# Designing a nanobody against a bacterial plasmid stabilization protein

Target, plasmid stabilization protein: MNIVLHKDFIKAYKKLRSAQREKFKERRNLFLENPFHPILHNHSLQGRFYGYRSINVAGDLRVIYKMISEDTCLFVTIDTHSNLYQ

Starting nanobody, numbered sequentially along the chain: QVQLVESGGALVQPGGSLRLSCAASGFTRRYSVLRWYRQAPGKEREWVAGMDLGNGRTSYEDSVKGRFTISRDDARNTVYLQMNSLKPEDTAVYYCNVVLKEDYWGQGTQVTVSS

In silico complex, binder last:
Amino acid sequence: MNIVLHKDFIKAYKKLRSAQREKFKERRNLFLENPFHPILHNHSLQGRFYGYRSINVAGDLRVIYKMISEDTCLFVTIDTHSNLYQ
Amino acid sequence: QVQLVESGGALVQPGGSLRLSCAASGFTRRYSVLRWYRQAPGKEREWVAGMDLGNGRTSYEDSVKGRFTISRDDARNTVYLQMNSLKPEDTAVYYCNVVLKEDYWGQGTQVTVSS
């Protein structure tokens, strides 16, 4: 499993606090081992995020991603649930 | 190379129907969701509907559910948006979109609903 970062993800990631970045790295490593580990709450999205999936990082913080090939996923953005759906 | 070309935009009366086409090629369809967006003058671009090209499942924005239908012709690499019961608020430029490593957009096609 390979992860590619979208420009929007990189931009949003730079705005995170240090603790949030550390938690993301932890959850990213877990995702690489088991994308459907229960703590990630990996699920498909509806509405304007149709065709994407969400994984939990910490509290309200989510990563939005999609598969772009059999072995590669694209991390599209990282943000709080409230900001993603505003 | 990725190509997205919308067509079928026209002037129609309220209550009328119109079918938009998106000629969409140059990417692996199995891992792609083709989306329709629209942008009215002075407004932000908004999501309208999407189709997962891998399994054919569709999703619609609430205000178009029951009026708009996505279909496809895989032999022609084309996705359609059938728009029925058109309203003045459906007036916009309609774009098709796919997101791979990069965002791909067509040039848009103008739909105008006016008496």

All structures and effects of substitutions here come from computational prediction, not measurement.

## G50A + S59F + D103S

Binder Gly50 grazes target Tyr50, binder Ser59 rests against it, and binder Asp103 hydrogen-bonds to target His6. What does replacing all three do?

Result: Computed binding goes down sharply, and the starting design remains the parent. No reliable pose emerges; crowding around target Tyr50 is one possible cause.

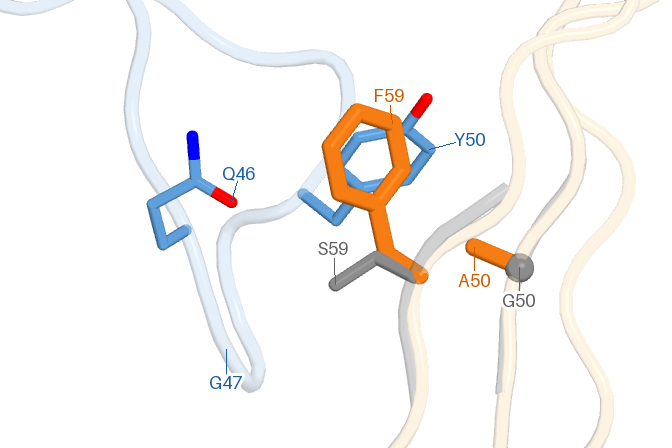
S59F and G50A on the parent's pose near target Gln46, Gly47 and Tyr50, with old side chains gray, new ones orange and target residues blue. Only one of the repeated predictions is pictured each time, with dashes for its possible hydrogen bonds; the text counts only contacts that most of the models share.

## V33L + V99L + D103S

Binder Val33 touches target Tyr50 and Gly51, while the binder's Val99 backbone and Asp103 hydrogen-bond to target Lys66 and His6, respectively. How do two leucines and a serine fare?

Result: This mutant is a much poorer predicted binder. Its placement is uncertain, and no single substitution can be blamed.

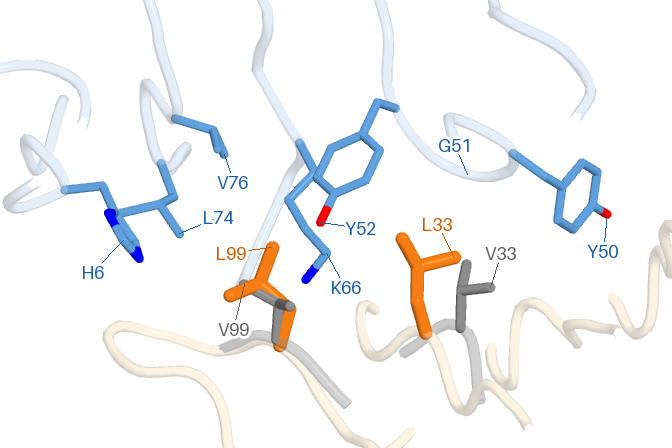
V99L and V33L near target Tyr50, Gly51, Tyr52 and Lys66.

## Y31S + L100R

Binder Tyr31 lies along target Met67 to Glu70, and binder Leu100 brushes target Ile68 and Leu74. Do more polar side chains suit these spots?

Result: Predicted binding is weaker, with no dependable pose. Losing the ring or bringing charge near hydrophobic residues could be responsible.

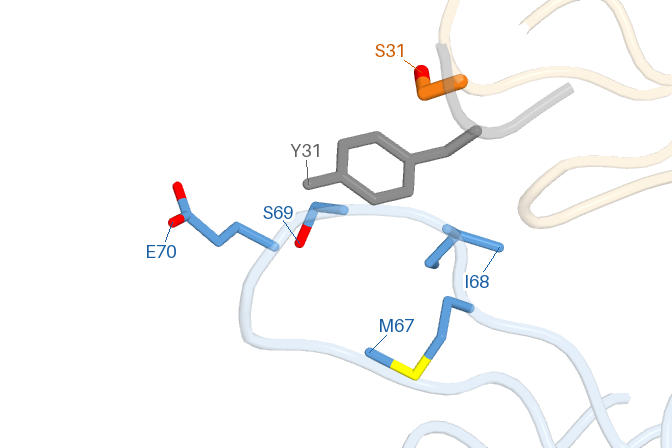
Y31S on the parent's pose beside target Met67, Ile68, Ser69 and Glu70.

## Y31F + V99L

Binder Tyr31 and Val99 both make backbone hydrogen bonds to target Lys66. What if the first loses its hydroxyl and the second grows?

Result: Predicted binding is essentially unchanged, so the parent stays. Phe31 keeps the old contacts, Leu99 adds packing against target Tyr52, Lys66 and Leu74, and binder Arg30 pairs with target Glu70. Contacts lost by binder Arg35 and Asp103 may offset these gains.

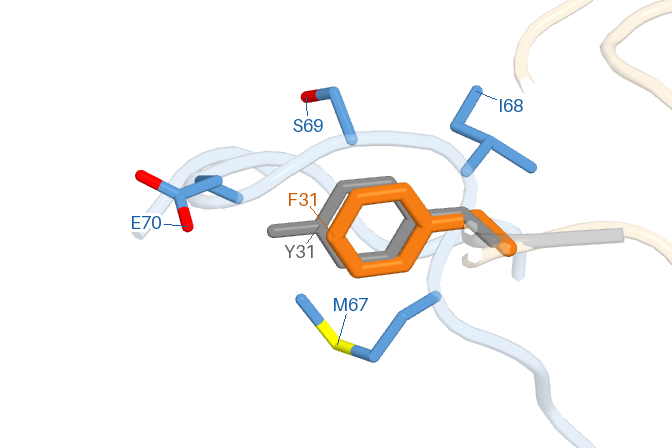
Y31F beside target Met67, Ile68, Ser69 and Glu70.

## T58A + V99G + E102Y

In the binder, Thr58 skims target Tyr50, Val99 bonds to target Lys66, and Glu102 has no steady partner. What follows from shrinking two and making the third aromatic?

Result: Computed binding goes up, and this mutant becomes the parent. The new residues make only glancing contact, but the pose shifts, and binder Arg30 now hydrogen-bonds to target Lys66 and Ile68. Glycine's flexibility may let the CDR3 loop resettle, though its effect is not isolated.

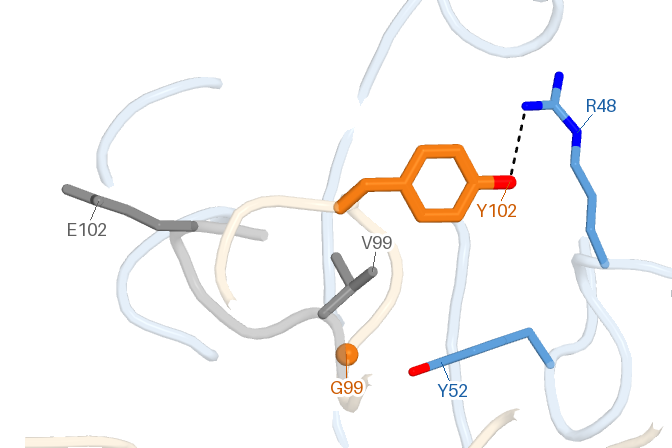
V99G and E102Y near target Arg48 and Tyr52, with the old binder laid onto the new pose.

## D52T + R57K

Binder Asp52 forms a salt bridge with target Lys66, while binder Arg57 hardly reaches target Tyr50. How do threonine and lysine compare?

Result: Predicted binding is greatly reduced, and the mutant cannot be placed with confidence. Neutral threonine cannot keep the salt bridge, a plausible cause.

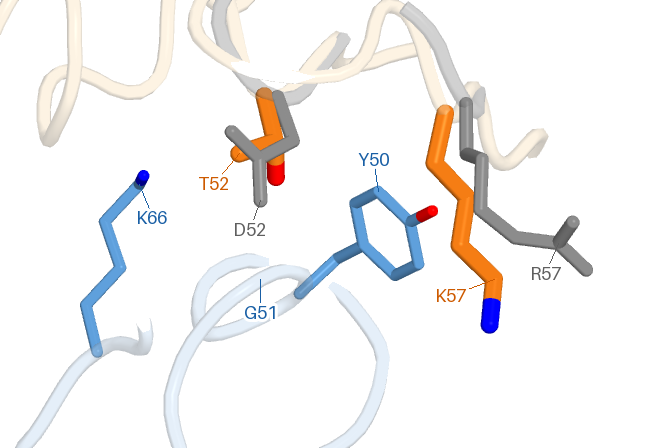
D52T and R57K on the parent's pose near target Tyr50, Gly51 and Lys66.

## D52T + L100V + Y102F

Binder Asp52 pairs with target Lys66, binder Leu100 now nestles among target Phe49, Tyr52, Ile64 and Val76, and binder Tyr102 grazes target Arg48. What happens when all three change?

Result: Computed binding falls steeply, leaving no trustworthy pose. D52T is again a suspect, although the shorter valine may also underfill the hydrophobic patch.

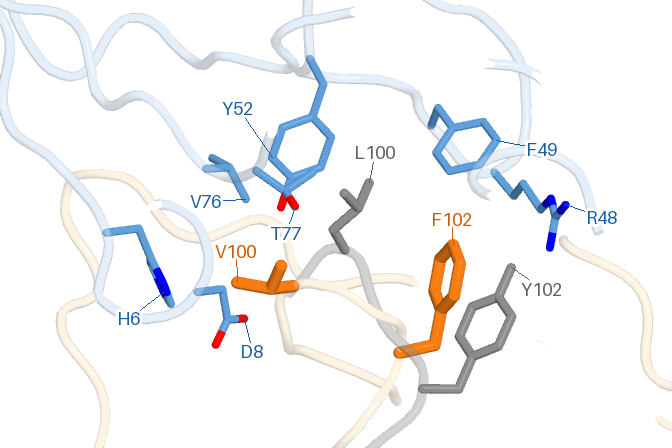
L100V and Y102F on the parent's pose near target Arg48, Phe49, Tyr52 and Val76.

## L100F

Binder Leu100 sits on that hydrophobic patch, its backbone bonded to target Tyr52. What does an aromatic ring do here?

Result: Predicted binding is stronger, and L100F is carried forward. Phe100 keeps the backbone bond and most of the packing, exchanging target Val76 for Thr77 and Leu84. The larger ring probably fills the patch more fully.

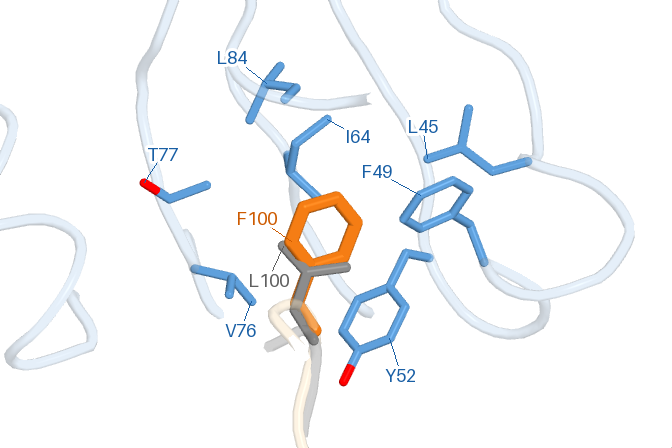
L100F among target Phe49, Tyr52, Ile64, Val76, Thr77 and Leu84.

## V33M

Binder Val33 now lies against target Gly51, Tyr52 and Lys66. How does the longer methionine fare?

Result: The mutant is a far poorer predicted binder. Met33 retains only target Tyr52, and binder Arg30 loses its bond to target Ile68. The site seems to need a compact side chain.

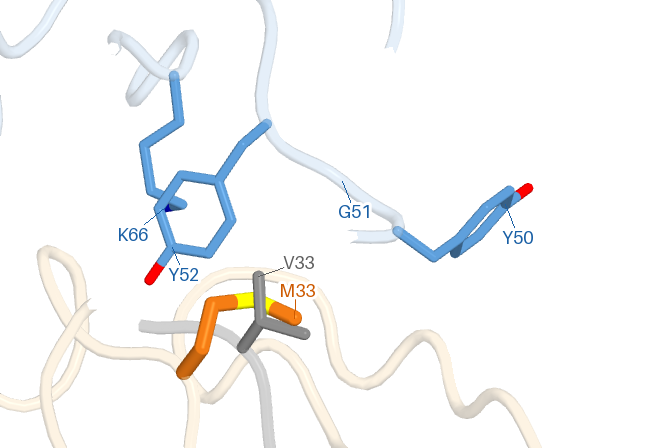
V33M near target Tyr50, Gly51, Tyr52 and Lys66.

## R30Q

Binder Arg30 hydrogen-bonds through its backbone to target Lys66 and through its side chain to the backbone of target Ile68. What changes with glutamine?

Result: Predicted binding is about the same, and the parent keeps Arg30. Gln30 holds only the bond to Lys66, suggesting that the other contributes little.

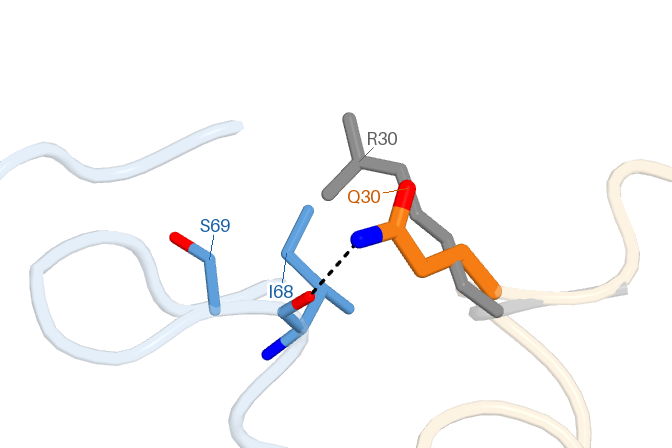
R30Q beside target Ile68 and Ser69.

## A58S + Y102T

Binder Ala58 brushes target Tyr50, and in this parent binder Tyr102 hydrogen-bonds to target Arg48. What do two small hydroxyl-bearing residues do?

Result: Predicted binding is greatly improved, making this the new parent. Thr102 hydrogen-bonds to target Asp8 through both backbone and side chain, and binder Lys101 also settles against Asp8, although binder Phe100 loses its backbone bond and its contact with target Leu84. Ser58 still hardly engages, so the Asp8 contacts are the likelier explanation, but neither substitution is tested alone.

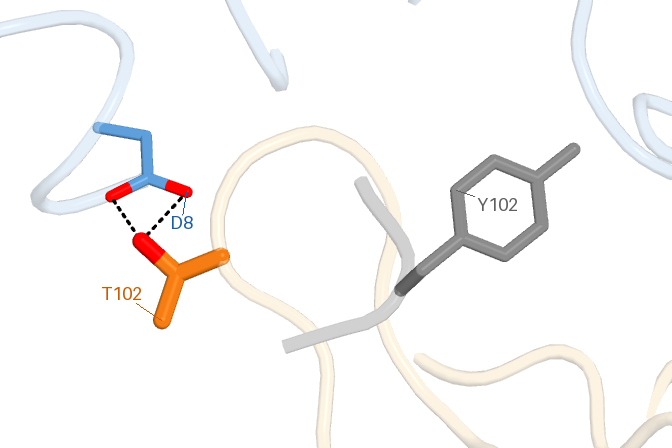
Y102T beside target Asp8, with the old binder laid onto the new pose.

## F100H

Binder Phe100 contacts target Phe49, Tyr52, Ile64, Val76 and Thr77. How does a smaller, polar ring compare?

Result: Computed binding goes down a long way. His100 hydrogen-bonds to target Tyr52 but leaves Phe49, Ile64 and Thr77, and binder Thr102 loses its bonds to target Asp8. The patch appears to favor hydrophobic bulk over a polar contact.

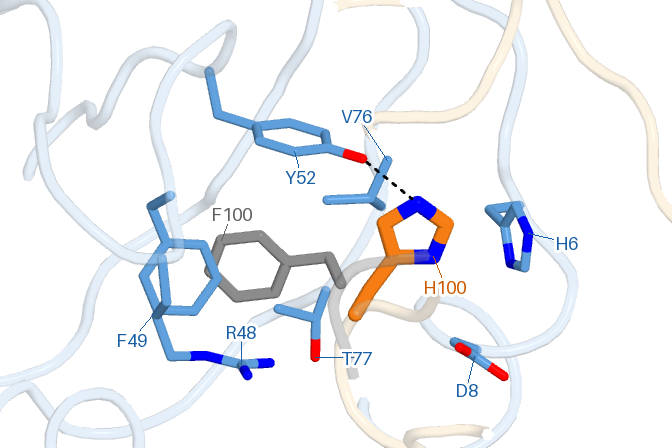
F100H near target His6, Asp8, Phe49, Tyr52 and Val76.

## Y31F + F100E + K101E

In the binder, Tyr31 touches target Ile68 and Leu74, Phe100 covers the hydrophobic patch, and Lys101 forms a salt bridge with target Asp79. What comes of removing a hydroxyl and adding two glutamates?

Result: Predicted binding is much weaker, and no convincing pose is found. Burying Glu100 is probably costly, and target Asp8 and Asp79 may repel Glu101.

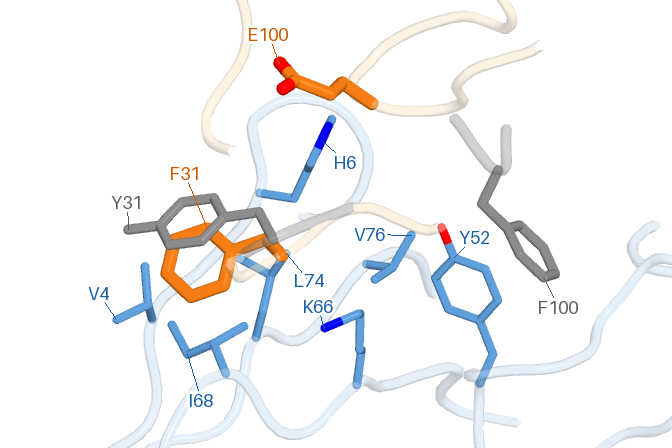
F100E and Y31F on the parent's pose near target Tyr52, Ile68, Leu74 and Val76.

## S32T + V33A

Binder Ser32 just reaches target Lys66, while binder Val33 meets target Gly51, Tyr52 and Lys66. What if one grows and the other shrinks?

Result: Computed binding drops heavily. Ala33 contacts only target Tyr52, gaining a backbone bond to it, while binder Lys101 loses target Asp8 and Asp79. Alanine may be too small, though Thr32 could share the blame.

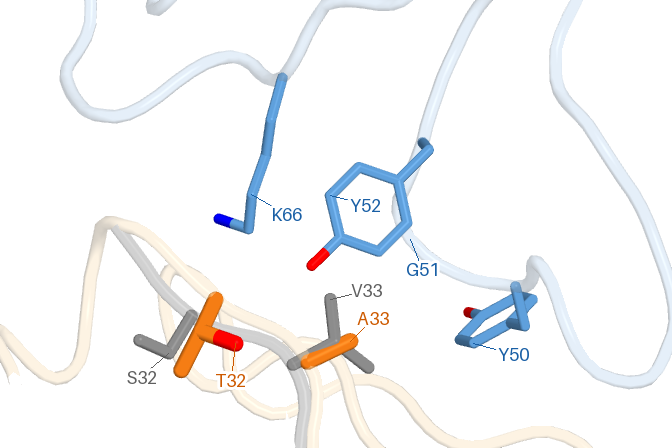
V33A and S32T near target Tyr50, Gly51, Tyr52 and Lys66.

## R30Q + V33Y + T102D

The binder's Arg30 bonds to target Lys66 and Ile68, its Val33 sits by target Gly51, and its Thr102 bonds to target Asp8. How does this combination fare?

Result: This is a much poorer predicted binder, with an uncertain pose. Since R30Q alone is neutral in an earlier parent, crowding by Tyr33 or repulsion between Asp102 and target Asp8 seems the likelier cause.

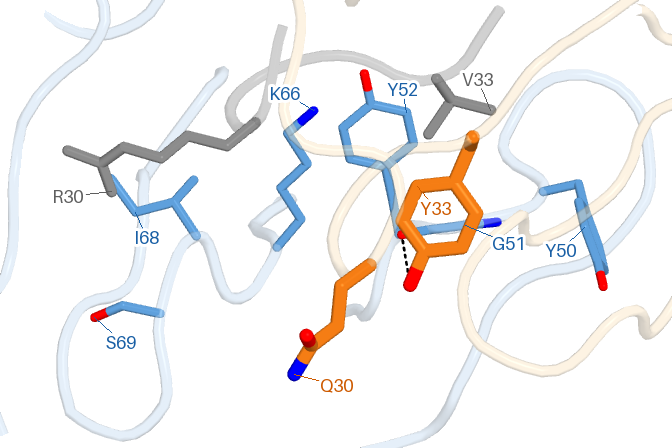
V33Y and R30Q near target Gly51, Tyr52, Lys66 and Ile68.

## S58F

Binder Ser58 makes only faint contact with target Tyr50. Does a large ring make a difference?

Result: Predicted binding is effectively unchanged, and Ser58 stays. Phe58 bonds to Tyr50 through its backbone, so the ring itself probably adds little.

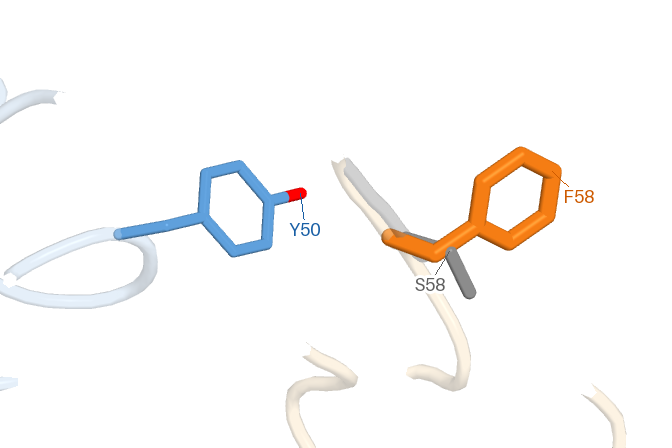
S58F beside target Tyr50.

## G54N + S58T

Binder Gly54 and Ser58 lightly touch target Lys66 and Tyr50, respectively. What do larger polar residues bring?

Result: Computed binding holds about level, and the parent is retained. Asn54 hydrogen-bonds to the backbone of target Met67 and touches Ile68, while the Thr58 backbone bonds to target Tyr50. These added contacts do not explain the flat outcome.

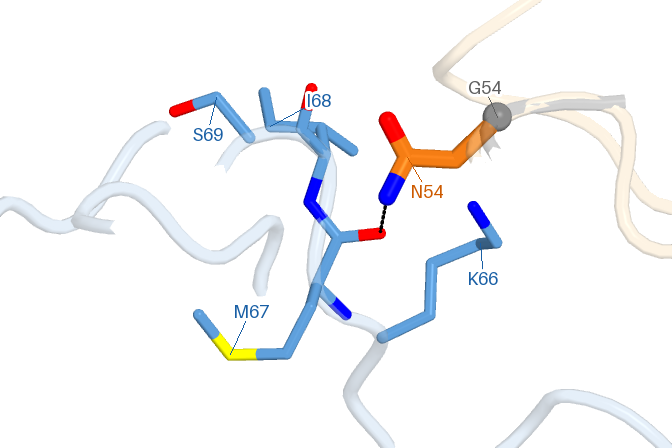
G54N near target Lys66, Met67, Ile68 and Ser69.

## T58S + V99G + L100F + E102T

The best design overall comes from the A58S + Y102T mutant. It differs from the start by these four substitutions and is a far better predicted binder, with a confidently modelled interface.

Final nanobody: QVQLVESGGALVQPGGSLRLSCAASGFTRRYSVLRWYRQAPGKEREWVAGMDLGNGRSSYEDSVKGRFTISRDDARNTVYLQMNSLKPEDTAVYYCNVGFKTDYWGQGTQVTVSS

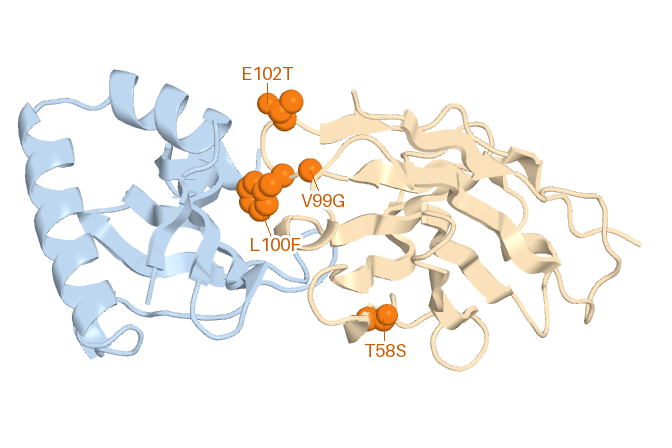
The whole final complex, target pale blue and binder pale orange, with side chains that differ from the start as orange spheres.

## What this target wants from a binder

The predictions favor a large hydrophobic residue at binder position 100, where phenylalanine covers target Phe49, Tyr52, Ile64, Val76 and Thr77. They also favor compact Val33 against target Gly51, Tyr52 and Lys66, in a design with flexible Gly99 and with Tyr31 resting on target Ile68 and Leu74.

Around this core, the favored design is chemically complementary: binder Asp52 pairs with target Lys66, binder Lys101 with target Asp79, and binder Thr102 hydrogen-bonds to target Asp8. The evidence for these pairings comes from combined substitutions.

The predictions argue against polar or charged residues at binder position 100, resizing Val33, neutralizing Asp52 and placing acids at 101 or 102. Binder positions 30, 54 and 58 appear more tolerant, but extra contacts there bring no clear gain in computed binding.